The binder covers a patch of an actinomycete ferredoxin-1 where exposed leucines and a glycine-rich loop lie between an acidic stretch on one side and a partly charged helix on the other.

Target sequence: MTMRVSADRTVCVGAGLCALTAPGVFDQDDDGIVTVLTAEPAADDDRRTAREAGHLCPSGAVRVVEDTE

Starting binder sequence: SRPRIRRLAEGTFRAFRRKVRELGVEDPRRYYRDLMDVMREKARLIAERVGVSEDAAQLFLDLTESRMEDFLRRYQ

This is the structural model for those sequences.
Amino acid sequence: MTMRVSADRTVCVGAGLCALTAPGVFDQDDDGIVTVLTAEPAADDDRRTAREAGHLCPSGAVRVVEDTE
Amino acid sequence: SRPRIRRLAEGTFRAFRRKVRELGVEDPRRYYRDLMDVMREKARLIAERVGVSEDAAQLFLDLTESRMEDFLRRYQ
Repeated sequence: MTMRVSADRTVCVGAGLCALTAPGVFDQDDDGIVTVLTAEPAADDDRRTAREAGHLCPSGAVRVVEDTE
Repeated sequence: SRPRIRRLAEGTFRAFRRKVRELGVEDPRRYYRDLMDVMREKARLIAERVGVSEDAAQLFLDLTESRMEDFLRRYQ
């Protein structure tokens, strides 16, 4: 199973919660807007925390898609 | 780590400042309160469900709140 993560920077309000939740997957740029460090996280902890970041994102900027094949 | 938490709080403040100054929210104090209520609730869930320490989550909130309050005091 694979996971793909993305972030819509135009929707992001810069609340920092994604980077707090999944530091291996998300960070903030100089303006506080979300950046994606890895679009296909492989480690179990990175996948688990990225999934939670998608659920917890206040603006809905973070999307997590899992390939069920 | 405390340096990463401080960096995240600074970035979060910069995004808030841009929203208030450049995008022109009508009621900056109301926007601040609503945002911080959401951030506190989400940070609590992150500490409980993800395993981020409560101290780290609280430090993030404290630093963010301090900078936003200081800005709003001068903005009004």

Binder helix 1 runs past the target's acidic D27 to D31, helix 2 crosses its L17, T21, E52 and L56, and helix 3 reaches its L20. All structures and binding effects here are inferred by computation, not observed. Each round modifies the current lead, initially the starting design, and is compared with it.

## Round 1: Positions 8, 49 and 50

Together, L8→E in helix 1 and R49→E and V50→T in helix 2 are predicted to be harmful. Binder L8 lay against target A19, L20 and Q28, R49 paired with target E52, and V50 rested on target T21, T49 and E52. The variant cannot be placed reliably, so its contacts are unknown. Adding acids opposite an acidic target may be costly, but no substitution can be singled out.

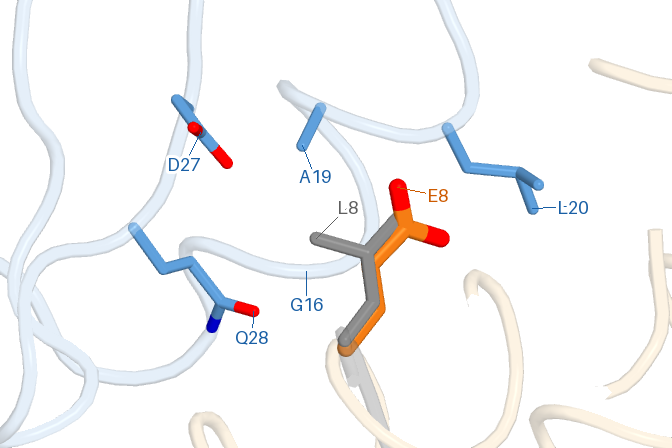
L8→E near target A19, L20 and Q28, with the old side chain gray, the new one orange and target residues blue. Here and below, any dashes link polar atoms that lie close in one sampled model; some don't hold up in repeat predictions, and the text doesn't count them.

## Round 2: Position 11

G11→R in helix 1 is predicted to boost binding. Glycine only grazed the target. Arginine lies along target Q28, D29 and D30, hydrogen-bonds to the Q28 backbone and forms a salt bridge with D30. Its reach and positive charge appear to suit this acidic stretch, and the variant becomes the current lead.

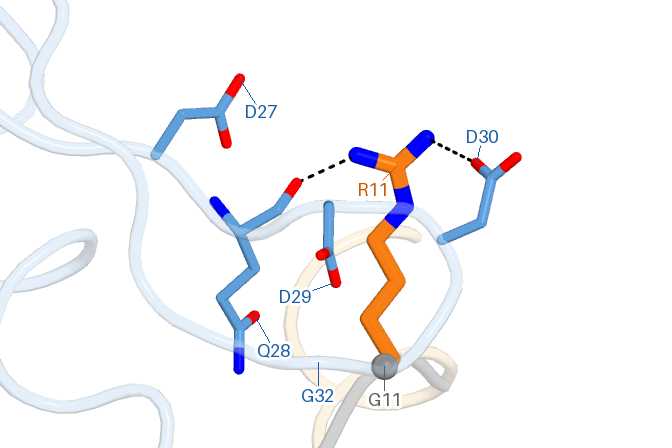
G11→R beside target Q28, D29 and D30.

## Round 3: Positions 11 and 56

R11→G with A56→E, in helix 3, gives a poorer predicted binder. Glycine gives up the arginine's hydrogen bond and salt bridge, while binder position 56 makes no lasting contact in either form. Undoing round 2 could alone explain the result.

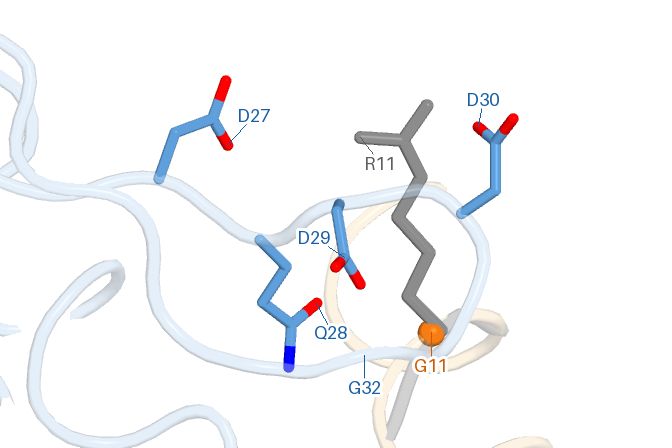
R11→G beside target Q28, D29 and D30.

## Round 4: Position 11

R11→A is predicted to diminish binding. Alanine still touches target Q28 but cannot hydrogen-bond to its backbone or pair with D30. Alanine favors helices, so arginine's advantage probably goes beyond simply replacing a flexible glycine. R11 stays.

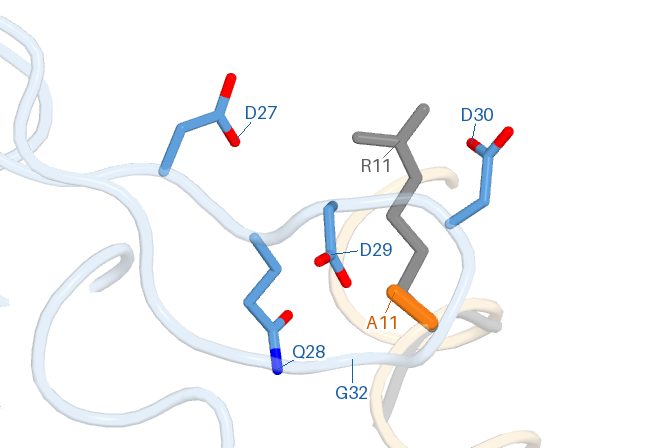
R11→A beside target Q28, D29 and D30.

## Round 5: Position 46

I46→A in helix 2 is predicted to be helpful. Isoleucine pressed against target L17, T21 and L56, whereas alanine only brushes the last two, and binder R49 now rests against target E52. A smaller side chain may let the helix settle more comfortably. This design takes over as the current lead.

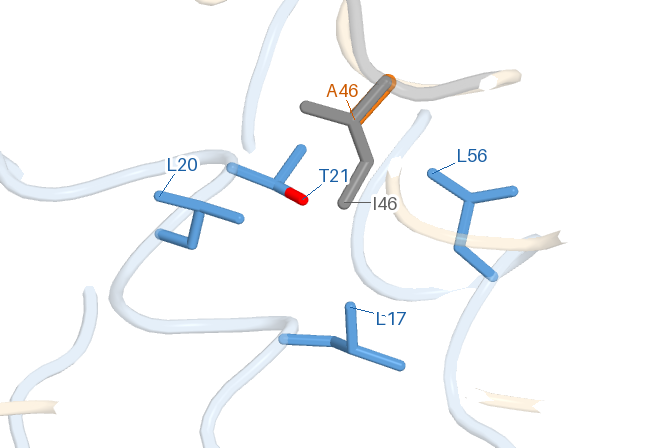
I46→A facing target L17, T21 and L56.

## Round 6: Position 46

With A46→L, the design is expected to be a weaker binder. Leucine makes fuller contact with target T21 and L56 and reaches L20, but binder V52 loses its own hold on L20. Gains at binder R4 and L8 do not compensate, suggesting that bulk here crowds the interface.

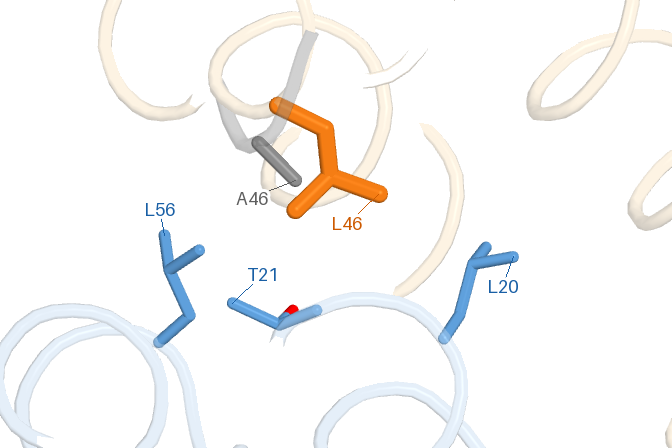
A46→L facing target L20, T21 and L56.

## Round 7: Positions 11, 15 and 49

R11→G, A15→S in helix 1 and R49→L are together predicted to diminish binding sharply. The bonds from binder R11 disappear, serine loses alanine's fit against target G14 and G32, and leucine lets go of target E52. Binder M39 also leaves target A15. Losing R11 is already predicted to hurt, but the other substitutions' shares are unresolved.

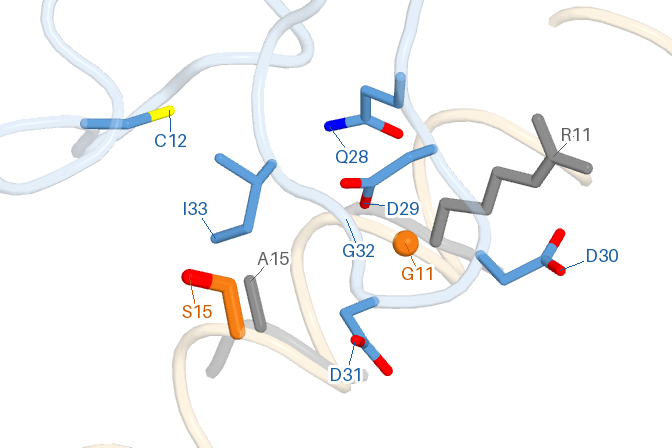
R11→G and A15→S near target Q28, D30, D31 and G32.

## Round 8: Position 60

F60→Y in helix 3 yields a poorer predicted binder. Phenylalanine sat against target G16 and L20. Tyrosine trades that packing for a hydrogen bond to the backbone of target A15, which may not repay the cost of bringing a hydroxyl into a nonpolar spot.

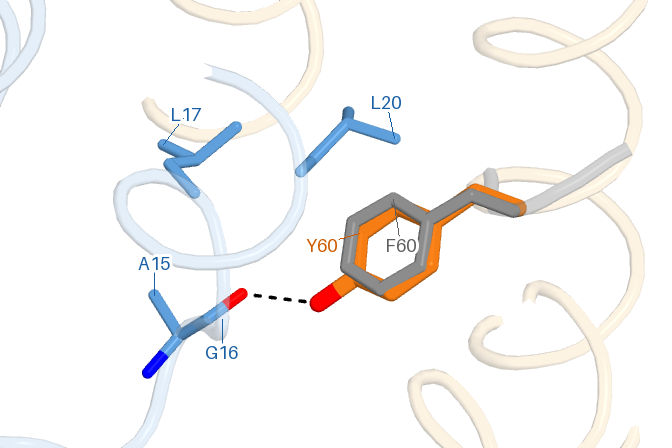
F60→Y near target A15, G16 and L20.

## Round 9: Position 15

A15→E is predicted to be very harmful. The binder's alanine nestled against target G14 and G32, while glutamate only skims C12, D31, G32 and I33. Such a close approach to the target's backbone probably leaves little room, and a negative charge beside D31 may add repulsion.

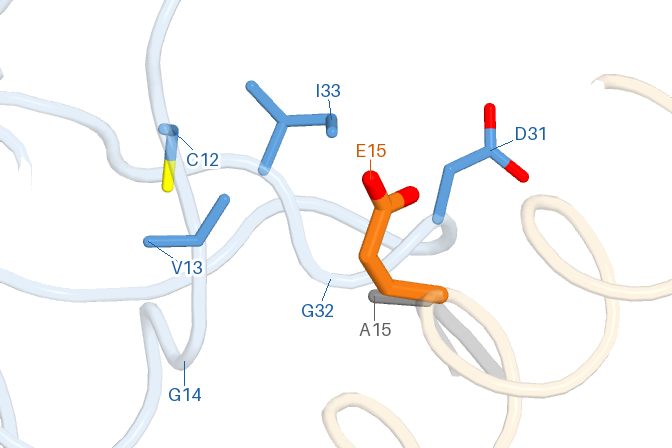
A15→E near target G14, D31 and G32.

## Round 10: Position 46

A46→Q is expected to make a much weaker binder. Glutamine contacts target L20, T21 and L56 and hydrogen-bonds to T21, but, as with leucine, binder V52 parts from L20. Crowding is again plausible, now compounded by a polar amide among leucines. A46 is kept.

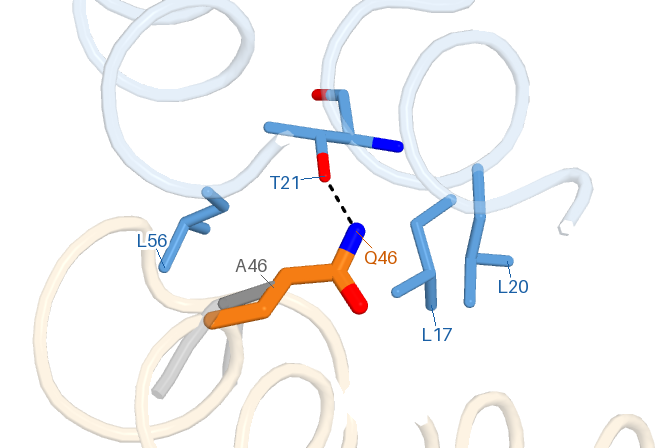
A46→Q facing target L20, T21 and L56.

## Round 11: Position 12

T12→D in helix 1 is predicted to diminish binding greatly. Threonine touched target A15 and hydrogen-bonded to Q28. Aspartate keeps the Q28 bond, shifts its packing to G14 and adds bonds to the backbone of target A15 and G16, while binder R49 loses contact with E52. Stripping water from a carboxylate may cost more than the new bonds return.

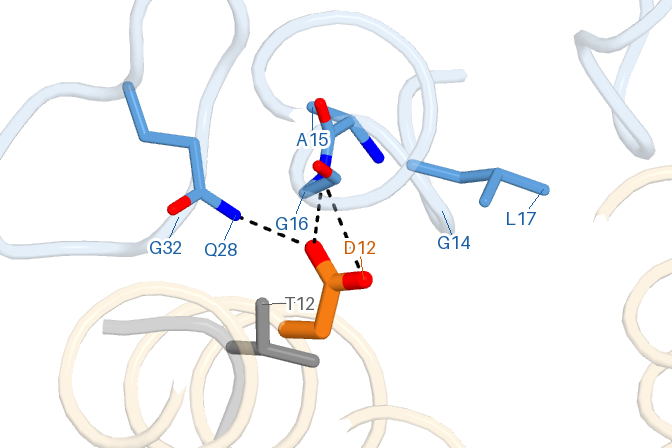
T12→D near target G14, A15, G16 and Q28.

## Round 12: Positions 4, 14 and 52

R4→Q and R14→L in helix 1, with V52→Y in the loop after helix 2, give a far poorer predicted binder. Binder position 4 loses its hydrogen bond to the backbone of target A19 and its contact with P23, and position 14 loses its bond to the D30 backbone. Tyrosine, like valine, touches target L20. The missing arginines are plausible causes, though neither is tested alone.

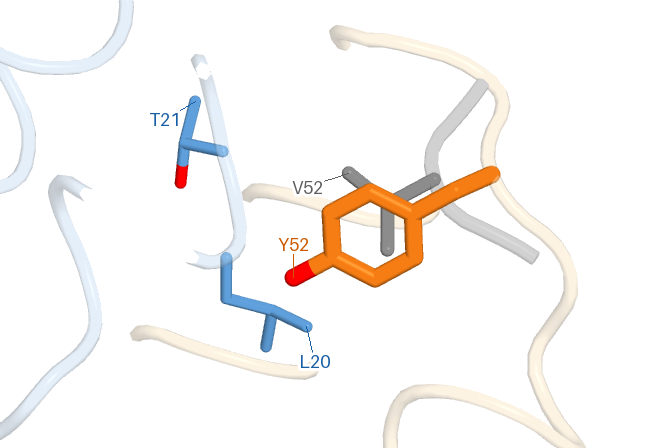
V52→Y beside target L20 and T21.

## Round 13: Positions 10, 26 and 42

The combination of E10→L in helix 1, E26→R in a loop and K42→R in helix 2 is predicted to boost binding. Binder positions 10 and 26 have no persistent target contact before or after. R42 keeps lysine's contacts with target L17 and L56 and adds a hydrogen bond to the L56 backbone. That bond may help, as may a more positive binder facing an acidic target. All three pass into the current lead.

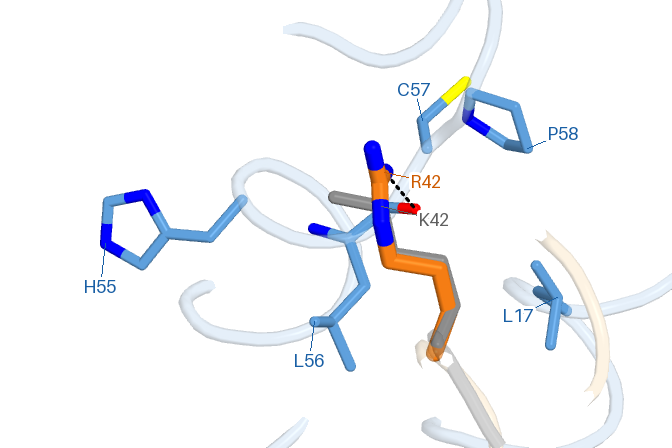
K42→R beside target L17 and L56.

## Round 14: Position 18

R18→K in helix 1 is predicted to be harmless, leaving binding about the same. Although R18 paired with target D31 in the starting design, it has no consistent contact in the current lead. Lysine preserves the charge and just grazes D31, and binder A15 gains a backbone hydrogen bond to that residue. With no clear benefit, R18 remains.

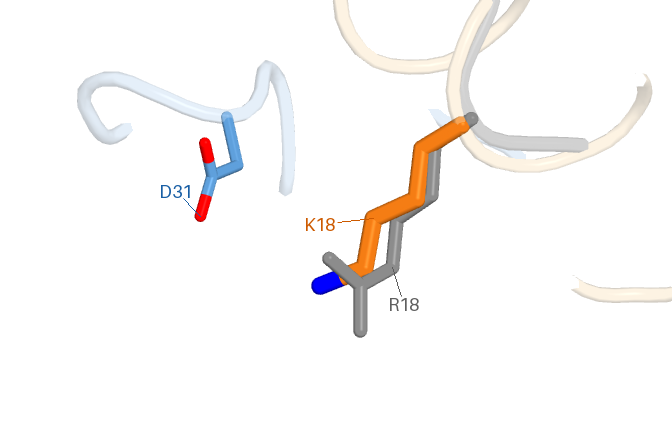
R18→K near target D31.

## Round 15: Positions 14, 52 and 60

Combining R14→K, V52→H and F60→Y is predicted to be highly harmful. Lysine loses arginine's bond to the target D30 backbone and its contact with D31. Histidine exchanges valine's packing against target L20 for backbone hydrogen bonds to L20 and T21. Tyrosine again bonds to the backbone of target A15 and leaves G16. Only F60→Y has been tried alone, so the larger loss cannot be apportioned.

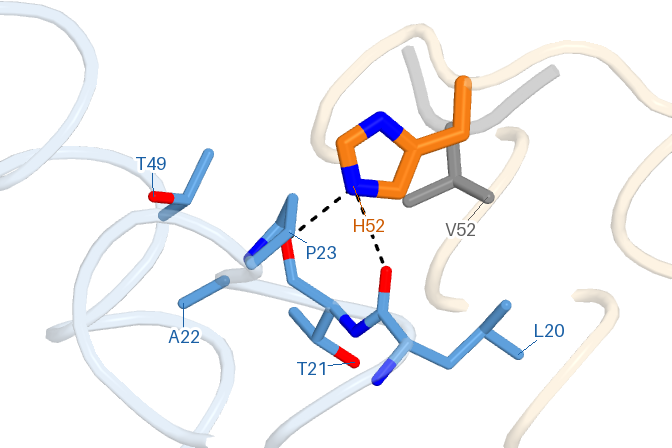
V52→H beside target L20 and T21.

## Round 16: Positions 19 and 44

With K19→A in helix 1 and R44→G in helix 2, the design is expected to be a stronger binder. Neither position holds on to the target before or after, so contacts offer no explanation. Both substitutions join the current lead.

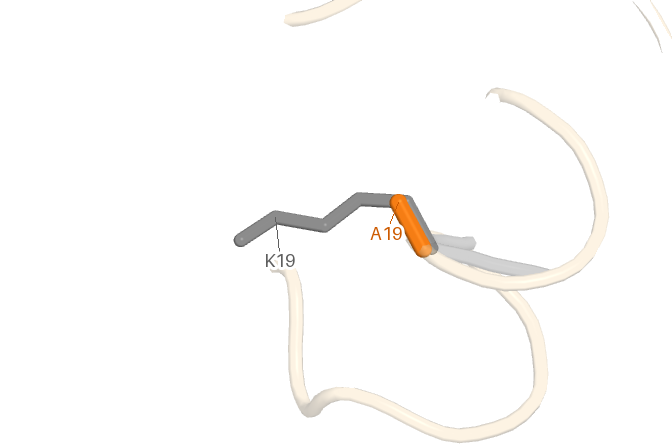
K19→A, with no target residue near enough to show.

## Round 17: Position 50

V50→H in helix 2 makes a much poorer predicted binder. Valine fitted against target R48, T49 and E52, its backbone hydrogen-bonded to R48. Histidine engages only E52, to which it hydrogen-bonds. Binder R49 loses its salt bridge with E52, and A46 leaves target T21, suggesting that the larger ring unseats this end of the helix.

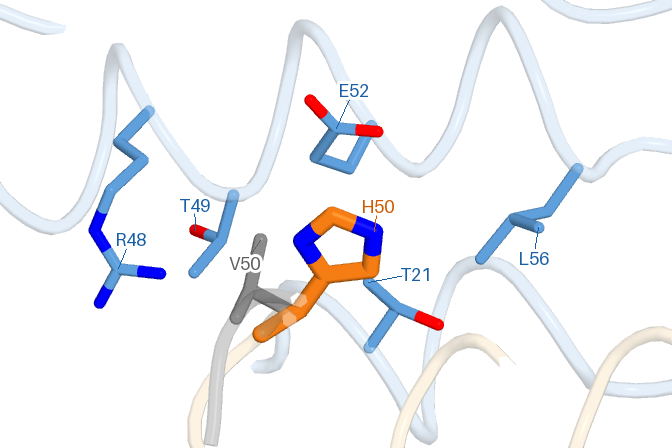
V50→H near target R48, T49 and E52.

## Round 18: Positions 15, 42 and 57

A15→F, R42→M and A57→P, the last in helix 3, are jointly predicted to diminish binding severely. Phenylalanine contacts target V13 and G32 instead of G14. Methionine extends its packing to target C57 and P58 but cannot make arginine's bond to the L56 backbone. Proline, like alanine, hardly reaches target L20, but may distort its helix. Any of these could contribute.

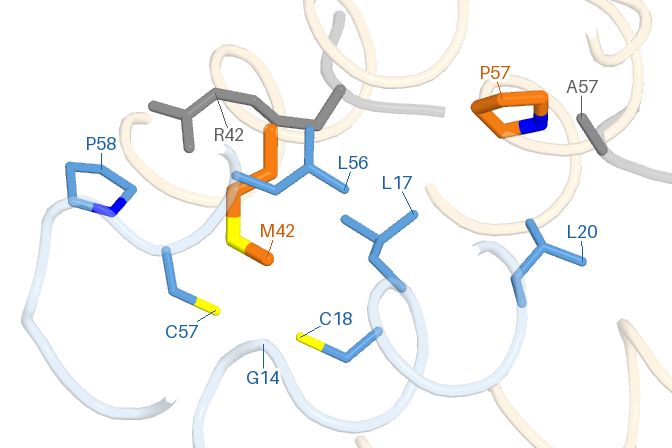
R42→M and A57→P near target L17, L20, L56 and P58.

## What the target wants

The best design comes from round 16 and is a far better predicted binder than the start, with a confidently modelled interface. It carries E10→L, G11→R, K19→A, E26→R, K42→R, R44→G and I46→A.

Final binder sequence: SRPRIRRLALRTFRAFRRAVRELGVRDPRRYYRDLMDVMRERAGLAAERVGVSEDAAQLFLDLTESRMEDFLRRYQ

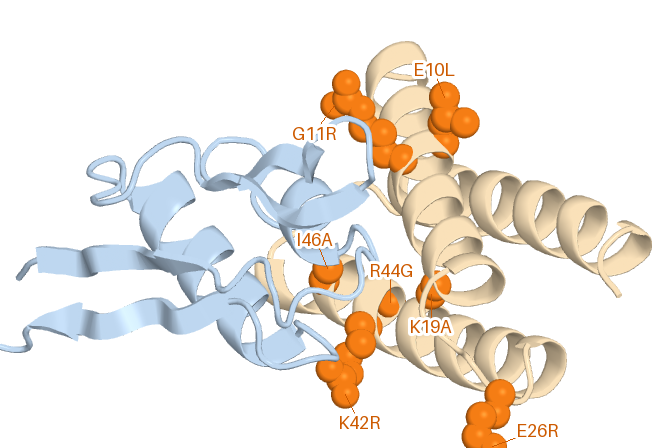
The final complex, with the target pale blue, the binder pale orange and side chains that differ from the start as orange spheres.

Along the target's acidic stretch, the predictions favor long, positive side chains. Binder R11 has the clearest support, while R7 pairs with target D27, and R4 and R14 hydrogen-bond to target backbone. On helix 2, R42 reaches the backbone of target L56 and R49 pairs with target E52, though neither is tested alone.

Where the surfaces meet closely, the predictions favor alanine at binder positions 15 and 46, neutral threonine at 12 and compact valine at 50. Nonpolar binder L8, V52 and F60 cover target L20, while V38, M39 and L45 meet target P58, A15 and L56, respectively.

The predictions argue against acids at binder positions 12 and 15, bulk at 46 and 50, and a hydroxyl on the ring at 60. Here, a new hydrogen bond is usually a poor trade when it disturbs close packing.